Biochemist: The target is a pyridoxamine 5'-phosphate oxidase N-terminal domain-containing protein from an Actinomycetota bacterium: MNLLDFASKEYVILTTYKRDGTPIPTVVWIAQHENYLVVTTSNNAGKVKRIRNNSEVTLCETNRSGTERLTEEFVAQGYEVLDEKEKLSGVSAIRSKYGAVGKAMTQGPMDNRSILKITELTE

The starting minibinder is: QRFYANAGDDSPEYRELSRRLRAVFRELRRRGIGPDLARGISLIEIMFENGDMNLDTLRHVLAYFQRELRRVIAAQAQ

Backbone model:
């Protein structure tokens, strides 16, 4: 299983970690952009705060209800995208994957949205 | 339920729009929808559970699904 294999999955769990190491799994909107994955979320979401503190994340495919883990956990790194042009490219990738619903959920000012970049673990 | 756990916004407007969106989703599912729209609804519901839905996004999402419901109702009225 490679990082980019998650881009085609219907439901993906992104697990982020609290300062004390507690795993917080959330099902996310995720798409491929270039050679990495992008996740869109609210700018005030807990996962954004957790990634600022700890960039380690894990990915796992799940069913619709988020109750089954369909793949092994894949360890990766997450970063908040701060560049405006890169954020717009990430939104475009989400819209391309999810169609009209993706467009609806990414309407409005970019200041209210966070884009997370998910990459392979660095050496 | 899952929609109510959002620690990021708990205003009366947020609660009311969330309630309206939940009702729209229930009605869309009852009337029958294709797999892409069903997946989109499921992902939006999960955003609420995760605390990922802010008020600005909620306004746009509600407007979109209200239009979808009107379209479905119109198509079924023939």
């Amino acid at each position: 299983m490679n990082l980019l294999d998650f881009a085609s999955k219907e439901y993906v769990i992104l697990t982020t970690y609290k300062r004390d190491g507690t795993p917080i799994p959330t099902v996310v909107w995720i798409a491929q952009h270039e050679n990495y994955l992008v996740v869109t979320t609210s700018n005030n979401a807990g996962k954004v705060k957790r990634i600022r503190n700890n960039s380690e994340v894990t990915l796992c495919e799940t069913n619709r209800s988020g109750t089954e883990r369909l793949t092994e956990e894949f360890v990766a790194q997450g970063y908040e995208v701060l560049d405006e042009k890169e954020k717009l490219s990430g939104v475009s990738a989400i819209r391309s994957k999810y169609g009209a619903v993706g467009k609806a959920m990414t309407q409005g000012p970019m200041d209210n949205r966070s884009i997370l970049k998910i990459t392979e673990l660095t050496e | 339920q899952r929609f109510y756990a959002n620690a990021g916004d708990d205003s009366p407007e947020y609660r009311e729009l969330s309630r309206r969106l939940r009702a729209v989703f229930r009605e869309l599912r009852r009337r029958g929808i294709g797999p892409d729209l069903a997946r989109g609804i499921s992902l939006i519901e999960i955003m609420f559970e995760n605390g990922d839905m802010n008020l600005d996004t909620l306004r746009h999402v509600l407007a979109y699904f209200q239009r979808e419901l009107r379209r479905v109702i119109a198509a079924q009225a023939q």

Structural biologist: Every structure and outcome here reflects a computed view of the interface, not a laboratory measurement.

Biochemist: What impact does I44V+H60L have on binding strength?

Structural biologist: Predicted strength decreases, so the starting design remains our reference. Binder Ile44 rests against target Trp29, which the shorter valine only grazes, while leucine keeps binder His60's contact with target Gln107. Looser hydrophobic packing may be responsible, though the replacements come together.

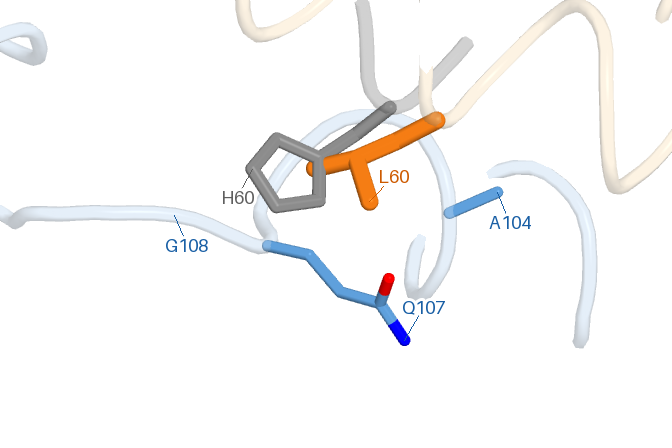
H60L beside target Ala104, Gln107 and Gly108, with the old side chain gray, the new one orange and target residues blue. These views use one predicted model apiece and draw its polar contacts as dashes; the description keeps to bonds found in a majority of the models.

Biochemist: Suppose someone swaps in L37K+N54P. Is that an upgrade?

Structural biologist: No, a predicted downgrade. Binder Asn54 hydrogen-bonds to the backbone of target Asn112; proline cannot donate a hydrogen bond and instead lies against target Ser42. Lysine also loses binder Leu37's faint contact with target Val101. Either loss could matter.

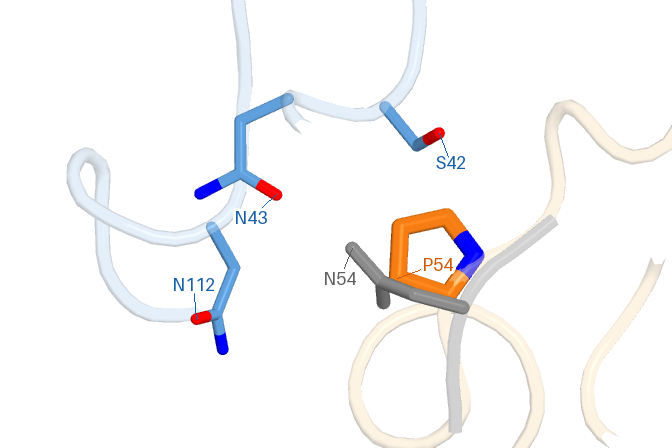
N54P near target Ser42, Asn43 and Asn112.

Biochemist: If we make Y64F, do we lose affinity?

Structural biologist: No, we are predicted to gain it, and this becomes the reference. Both rings cover target Ala100, Val101 and Ala104, a nonpolar patch that plausibly prefers a ring without a hydroxyl. Binder Arg39 also gains contacts with target Lys97 and Tyr98.

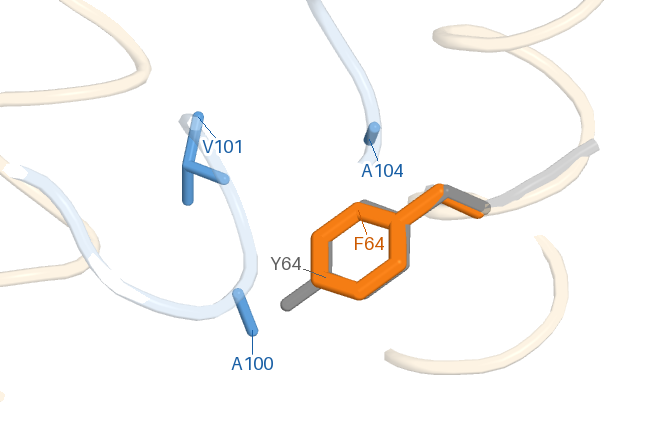
Y64F against target Ala100, Val101 and Ala104.

Biochemist: Rank R2N+F3E+N50V against the reference: which binds more strongly?

Structural biologist: The reference, by prediction. Binder Glu3 makes new salt bridges to target Lys47 and Arg50, but valine loses binder Asn50's contact with target Thr26, and binder Arg39 gives up its recent gains. Binder position 2 stays unengaged. The added bridges apparently cannot offset the losses.

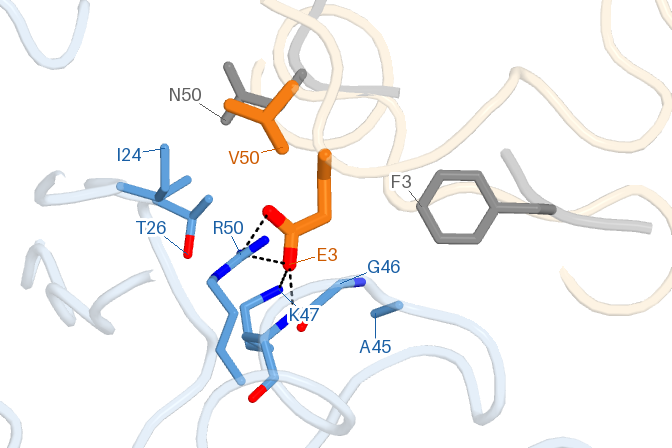
F3E+N50V, with the old binder overlaid on the new pose, near target Thr26, Gly46, Lys47 and Arg50.

Biochemist: How does N6W+S42W+N50S affect binding strength?

Structural biologist: Computed strength drops sharply. Tryptophan loses binder Ser42's hydrogen bond to target Arg64 and its contact with target Tyr11. Binder Ser50 only brushes target Val27, and binder Trp6 finds no lasting partner. The binder also shifts, perhaps to accommodate the bulk at its position 42.

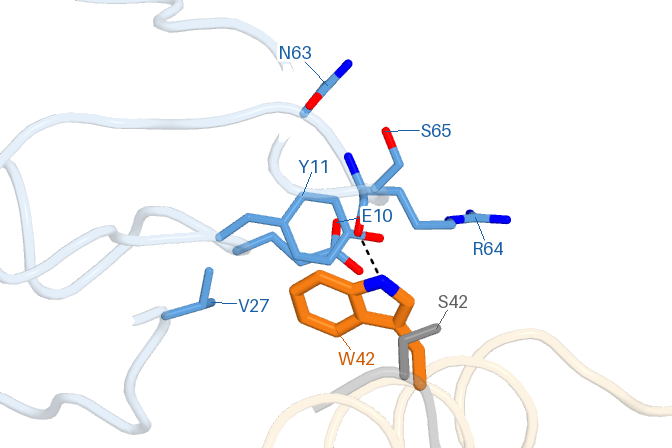
S42W near target Glu10, Tyr11, Val27 and Arg64.

Biochemist: Would I44V alone be an upgrade?

Structural biologist: No, it is modelled as a downgrade. With one carbon fewer, valine only skims target Trp29, Val101 and Met105, whereas isoleucine sits firmly against the tryptophan. That reach seems to matter in this reference.

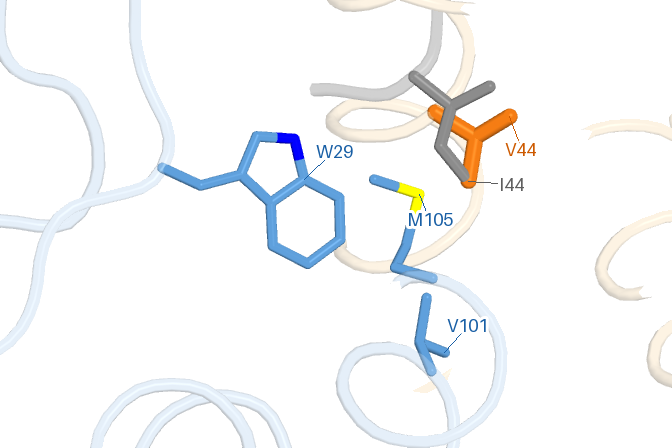
I44V facing target Trp29, Val101 and Met105.

Biochemist: Does R39I cost us affinity?

Structural biologist: No, predicted affinity is kept, and the reference stands. Isoleucine still touches target Glu10 and Tyr11, although it loses target Tyr98 and the hydrogen bond to target Lys97's backbone. Those arginine contacts look dispensable, or a new salt bridge from binder Glu45 to target Arg64 compensates.

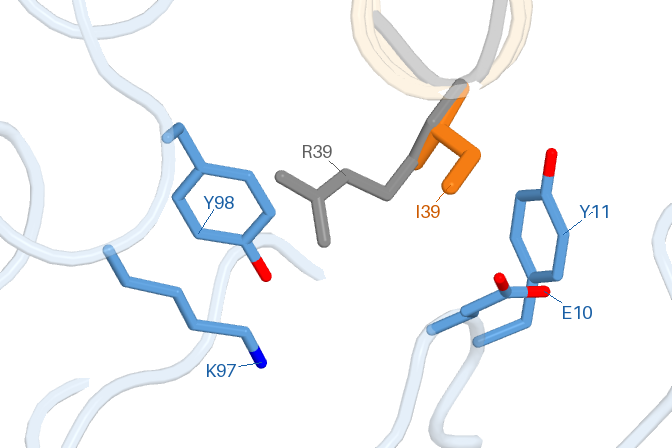
R39I among target Glu10, Tyr11, Lys97 and Tyr98.

Biochemist: Which binds more strongly, F3W or the reference?

Structural biologist: Neither; they look equivalent in the predictions, so binder Phe3 stays. Neither aromatic side chain settles against the target from this loop, which probably explains the indifference.

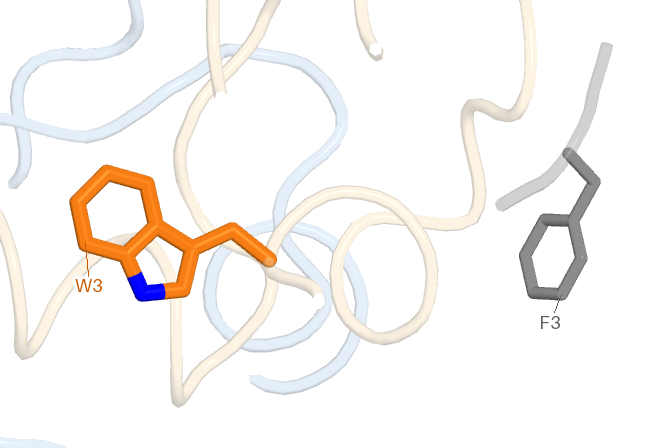
F3W, with the old binder overlaid on the new pose and no target residue close enough to draw.

Biochemist: What does S42A+D56V do to binding strength?

Structural biologist: Predicted strength increases, and both replacements carry forward. In the binder's second helix, Ala42 touches target Arg64; in its third, Val56 touches target Asn112. Each gives up a hydrogen bond, but binder Asn54 and Thr57 gain bonds to target Asn112. Nonpolar side chains may be cheaper to bury here while neighbours supply the polar contacts.

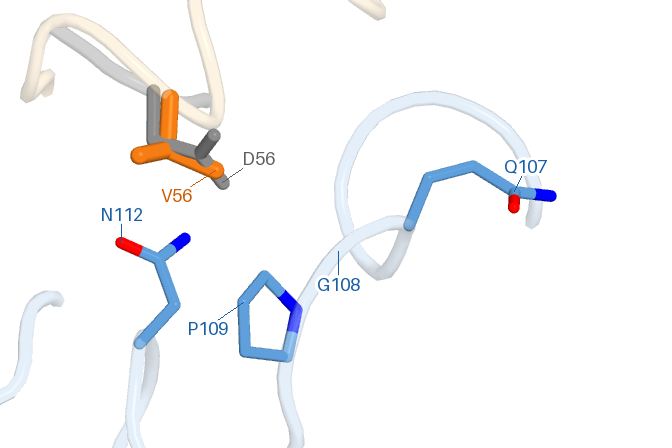
D56V near target Gln107, Gly108, Pro109 and Asn112.

Biochemist: Suppose we introduce G40S+N54D. Is that an upgrade?

Structural biologist: No, a computed downgrade. Binder Ser40 meets target Val101 more fully than glycine does. Binder Asp54 still bonds to target Asn112, exchanging a hydrogen bond to target Ser42 for a salt bridge to target Arg113. These contacts don't readily explain the decline.

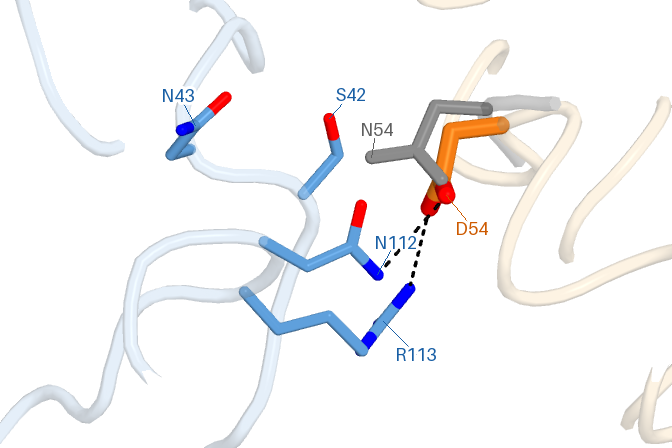
N54D near target Ser42, Asn43, Asn112 and Arg113.

Biochemist: If we make I44V+N54D, do we lose affinity?

Structural biologist: Yes, predicted affinity falls steeply. Valine loosens contact with target Trp29 and Val101, while aspartate loses the hydrogen bonds to target Ser42 and Asn112. Binder Val56 and Thr57 also release target Asn112. Weakening two patches together may explain the size of the drop.

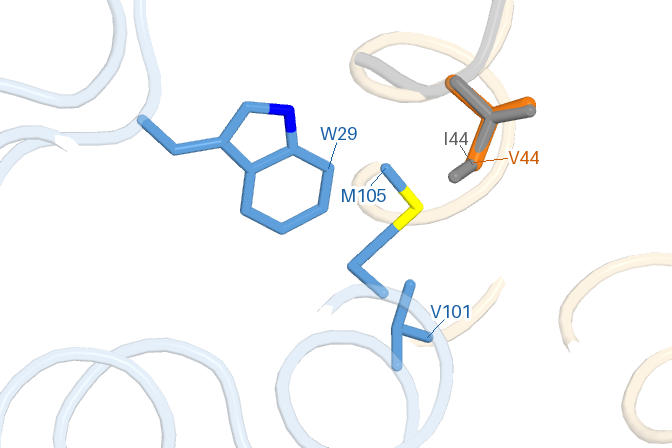
I44V beside target Trp29, Val101 and Met105.

Biochemist: How does M47V+N50E+H60Y rank against the reference?

Structural biologist: The variant appears stronger in the prediction and becomes the reference. Binder Val47 retains target Trp29 and Met105, and binder Tyr60 retains target Gln107 and Gly108. Binder Glu50 keeps the hydrogen bond to target Val27's backbone and adds packing against that residue. Nearby, binder Leu43's backbone bonds to target Trp29, and binder Ile44 reaches target Met105. The fit seems closer, but no single replacement can take the credit.

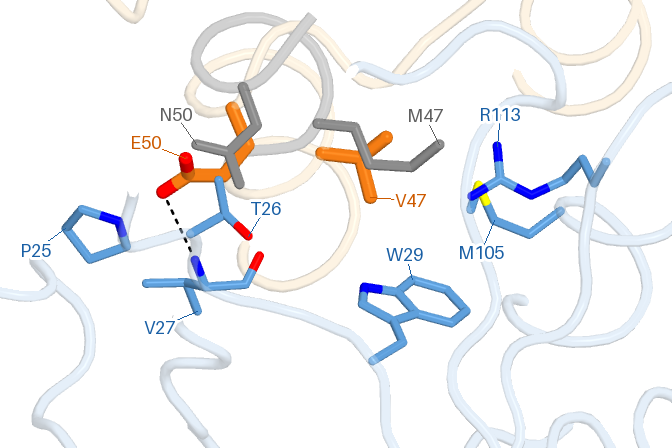
M47V+N50E near target Thr26, Val27, Trp29 and Met105.

Biochemist: What is the impact of I41R+N54D?

Structural biologist: Modelled binding strength decreases greatly. Binder Ile41 has no stable target partner, and arginine there puts a positive charge near target Arg64, probably causing repulsion. Binder Asp54 loses the hydrogen bond to target Asn112, and binder Asp52 switches its salt bridge from target Arg113 to target Lys47.

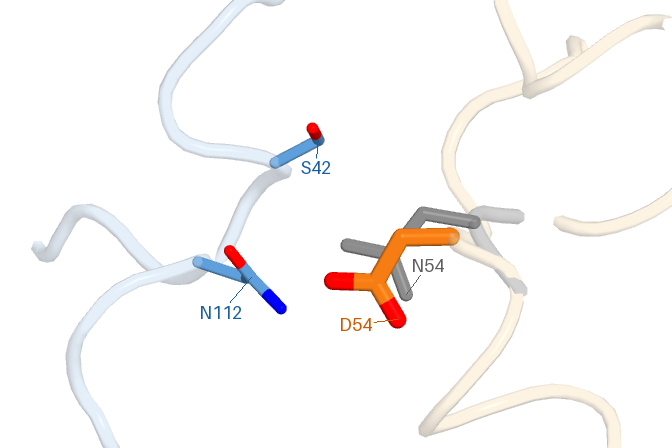
N54D beside target Ser42 and Asn112.

Biochemist: Would G8R+I41R+N54D be an upgrade on the reference?

Structural biologist: No, a predicted downgrade. Binder Arg8 stays unengaged, and binder Arg41 again approaches target Arg64. This time binder Asp54 keeps the bond to target Asn112 and pairs with target Arg113, which may soften the loss.

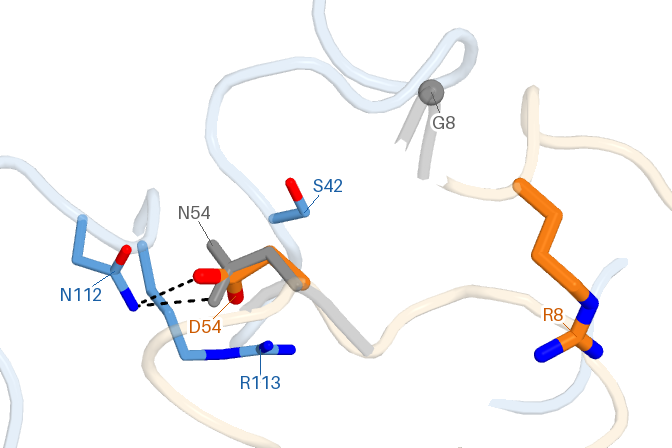
G8R+N54D, with target Ser42, Asn112 and Arg113.

Biochemist: Do we lose affinity with G8R+I44V+I46T?

Structural biologist: No, computed affinity holds, leaving the reference unchanged. Binder Thr46 keeps target Tyr11 and Val27 but loses target Arg64, and binder Arg8 remains free. Here binder Val44 maintains contact with target Trp29, Val101 and Met105, so the changed surroundings may let a shorter side chain suffice.

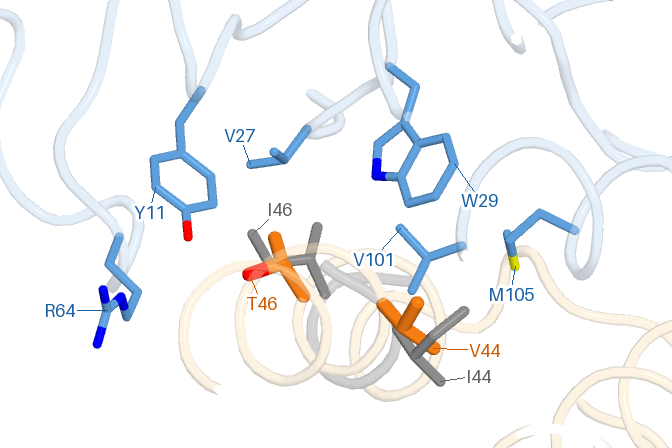
I44V+I46T among target Tyr11, Val27, Trp29, Arg64, Val101 and Met105.

Biochemist: Rank G8R+I46T+Q66E against the reference: which is stronger?

Structural biologist: Neither; predicted binding is about equal, so the reference stays. Threonine, branched like isoleucine, again preserves contact with target Tyr11 and Val27, which may be enough. Binder positions 8 and 66 have no persistent target partner before or after.

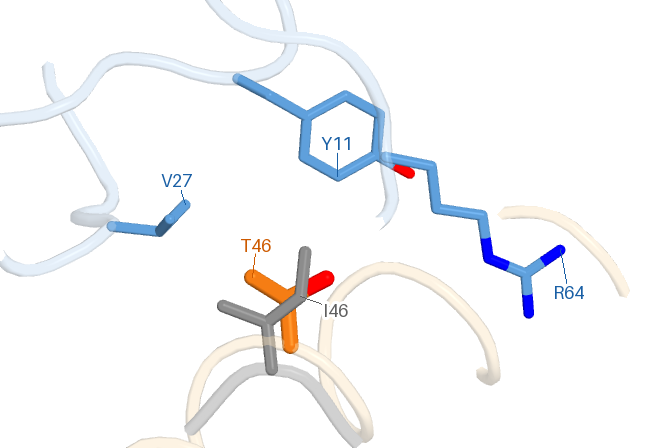
I46T near target Tyr11, Val27 and Arg64.

Biochemist: How does E49D+D52E change binding strength?

Structural biologist: It is predicted to decrease. Shortening binder Glu49 breaks its salt bridge to target Arg64. Lengthening binder Asp52 trades a network with target Thr41, Ser42 and Arg113 for a bridge to target Lys47. Both charges are preserved, so reach and geometry are the likely problem.

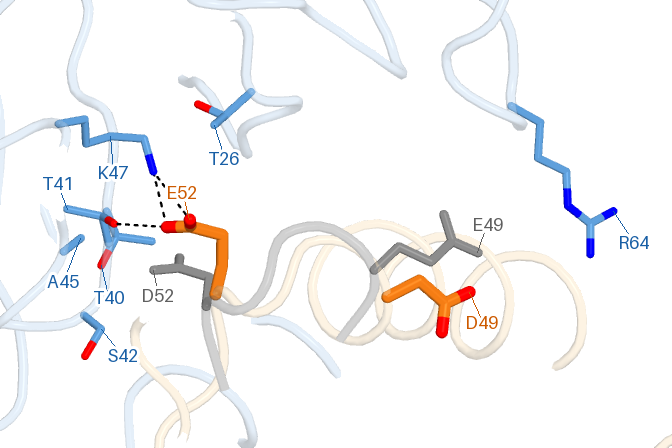
E49D+D52E near target Thr41, Ser42, Lys47 and Arg64.

Biochemist: Which design is best overall?

Structural biologist: The one carrying S42A+M47V+N50E+D56V+H60Y+Y64F, with a confidently modelled interface and far better predicted binding than the start: QRFYANAGDDSPEYRELSRRLRAVFRELRRRGIGPDLARGIALIEIVFEEGDMNLVTLRYVLAFFQRELRRVIAAQAQ

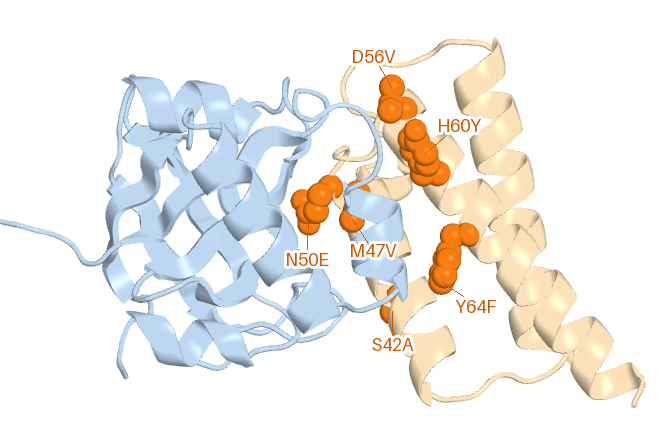
The final complex, with the target pale blue, the binder pale orange and side chains that differ from the start as orange spheres.

Biochemist: So what does this target want from a binder?

Structural biologist: The predictions favor a hydrophobic centre, with binder Leu43, Ile44 and Val47 around target Trp29, and binder Val61, Phe64 and Phe65 along the target helix spanning Ala100 to Met105. Binder Phe64 is the only isolated gain; its Ala42 and Val56 are favored as a pair, and its Val47, Glu50 and Tyr60 as a group.

Around that centre, they favor polar side chains of suitable length: binder Glu49 for target Arg64, binder Glu50 for target Val27's backbone, binder Asp52 for target Thr41 and Arg113, and neutral binder Asn54 for target Asn112. The binder tolerates isoleucine at 39 and threonine at 46, but valine at 44 only in some surroundings. Judging from combined replacements, the predictions favor binders that avoid positive charge at 41, bulk at 42, small side chains at 50, and proline or aspartate at 54.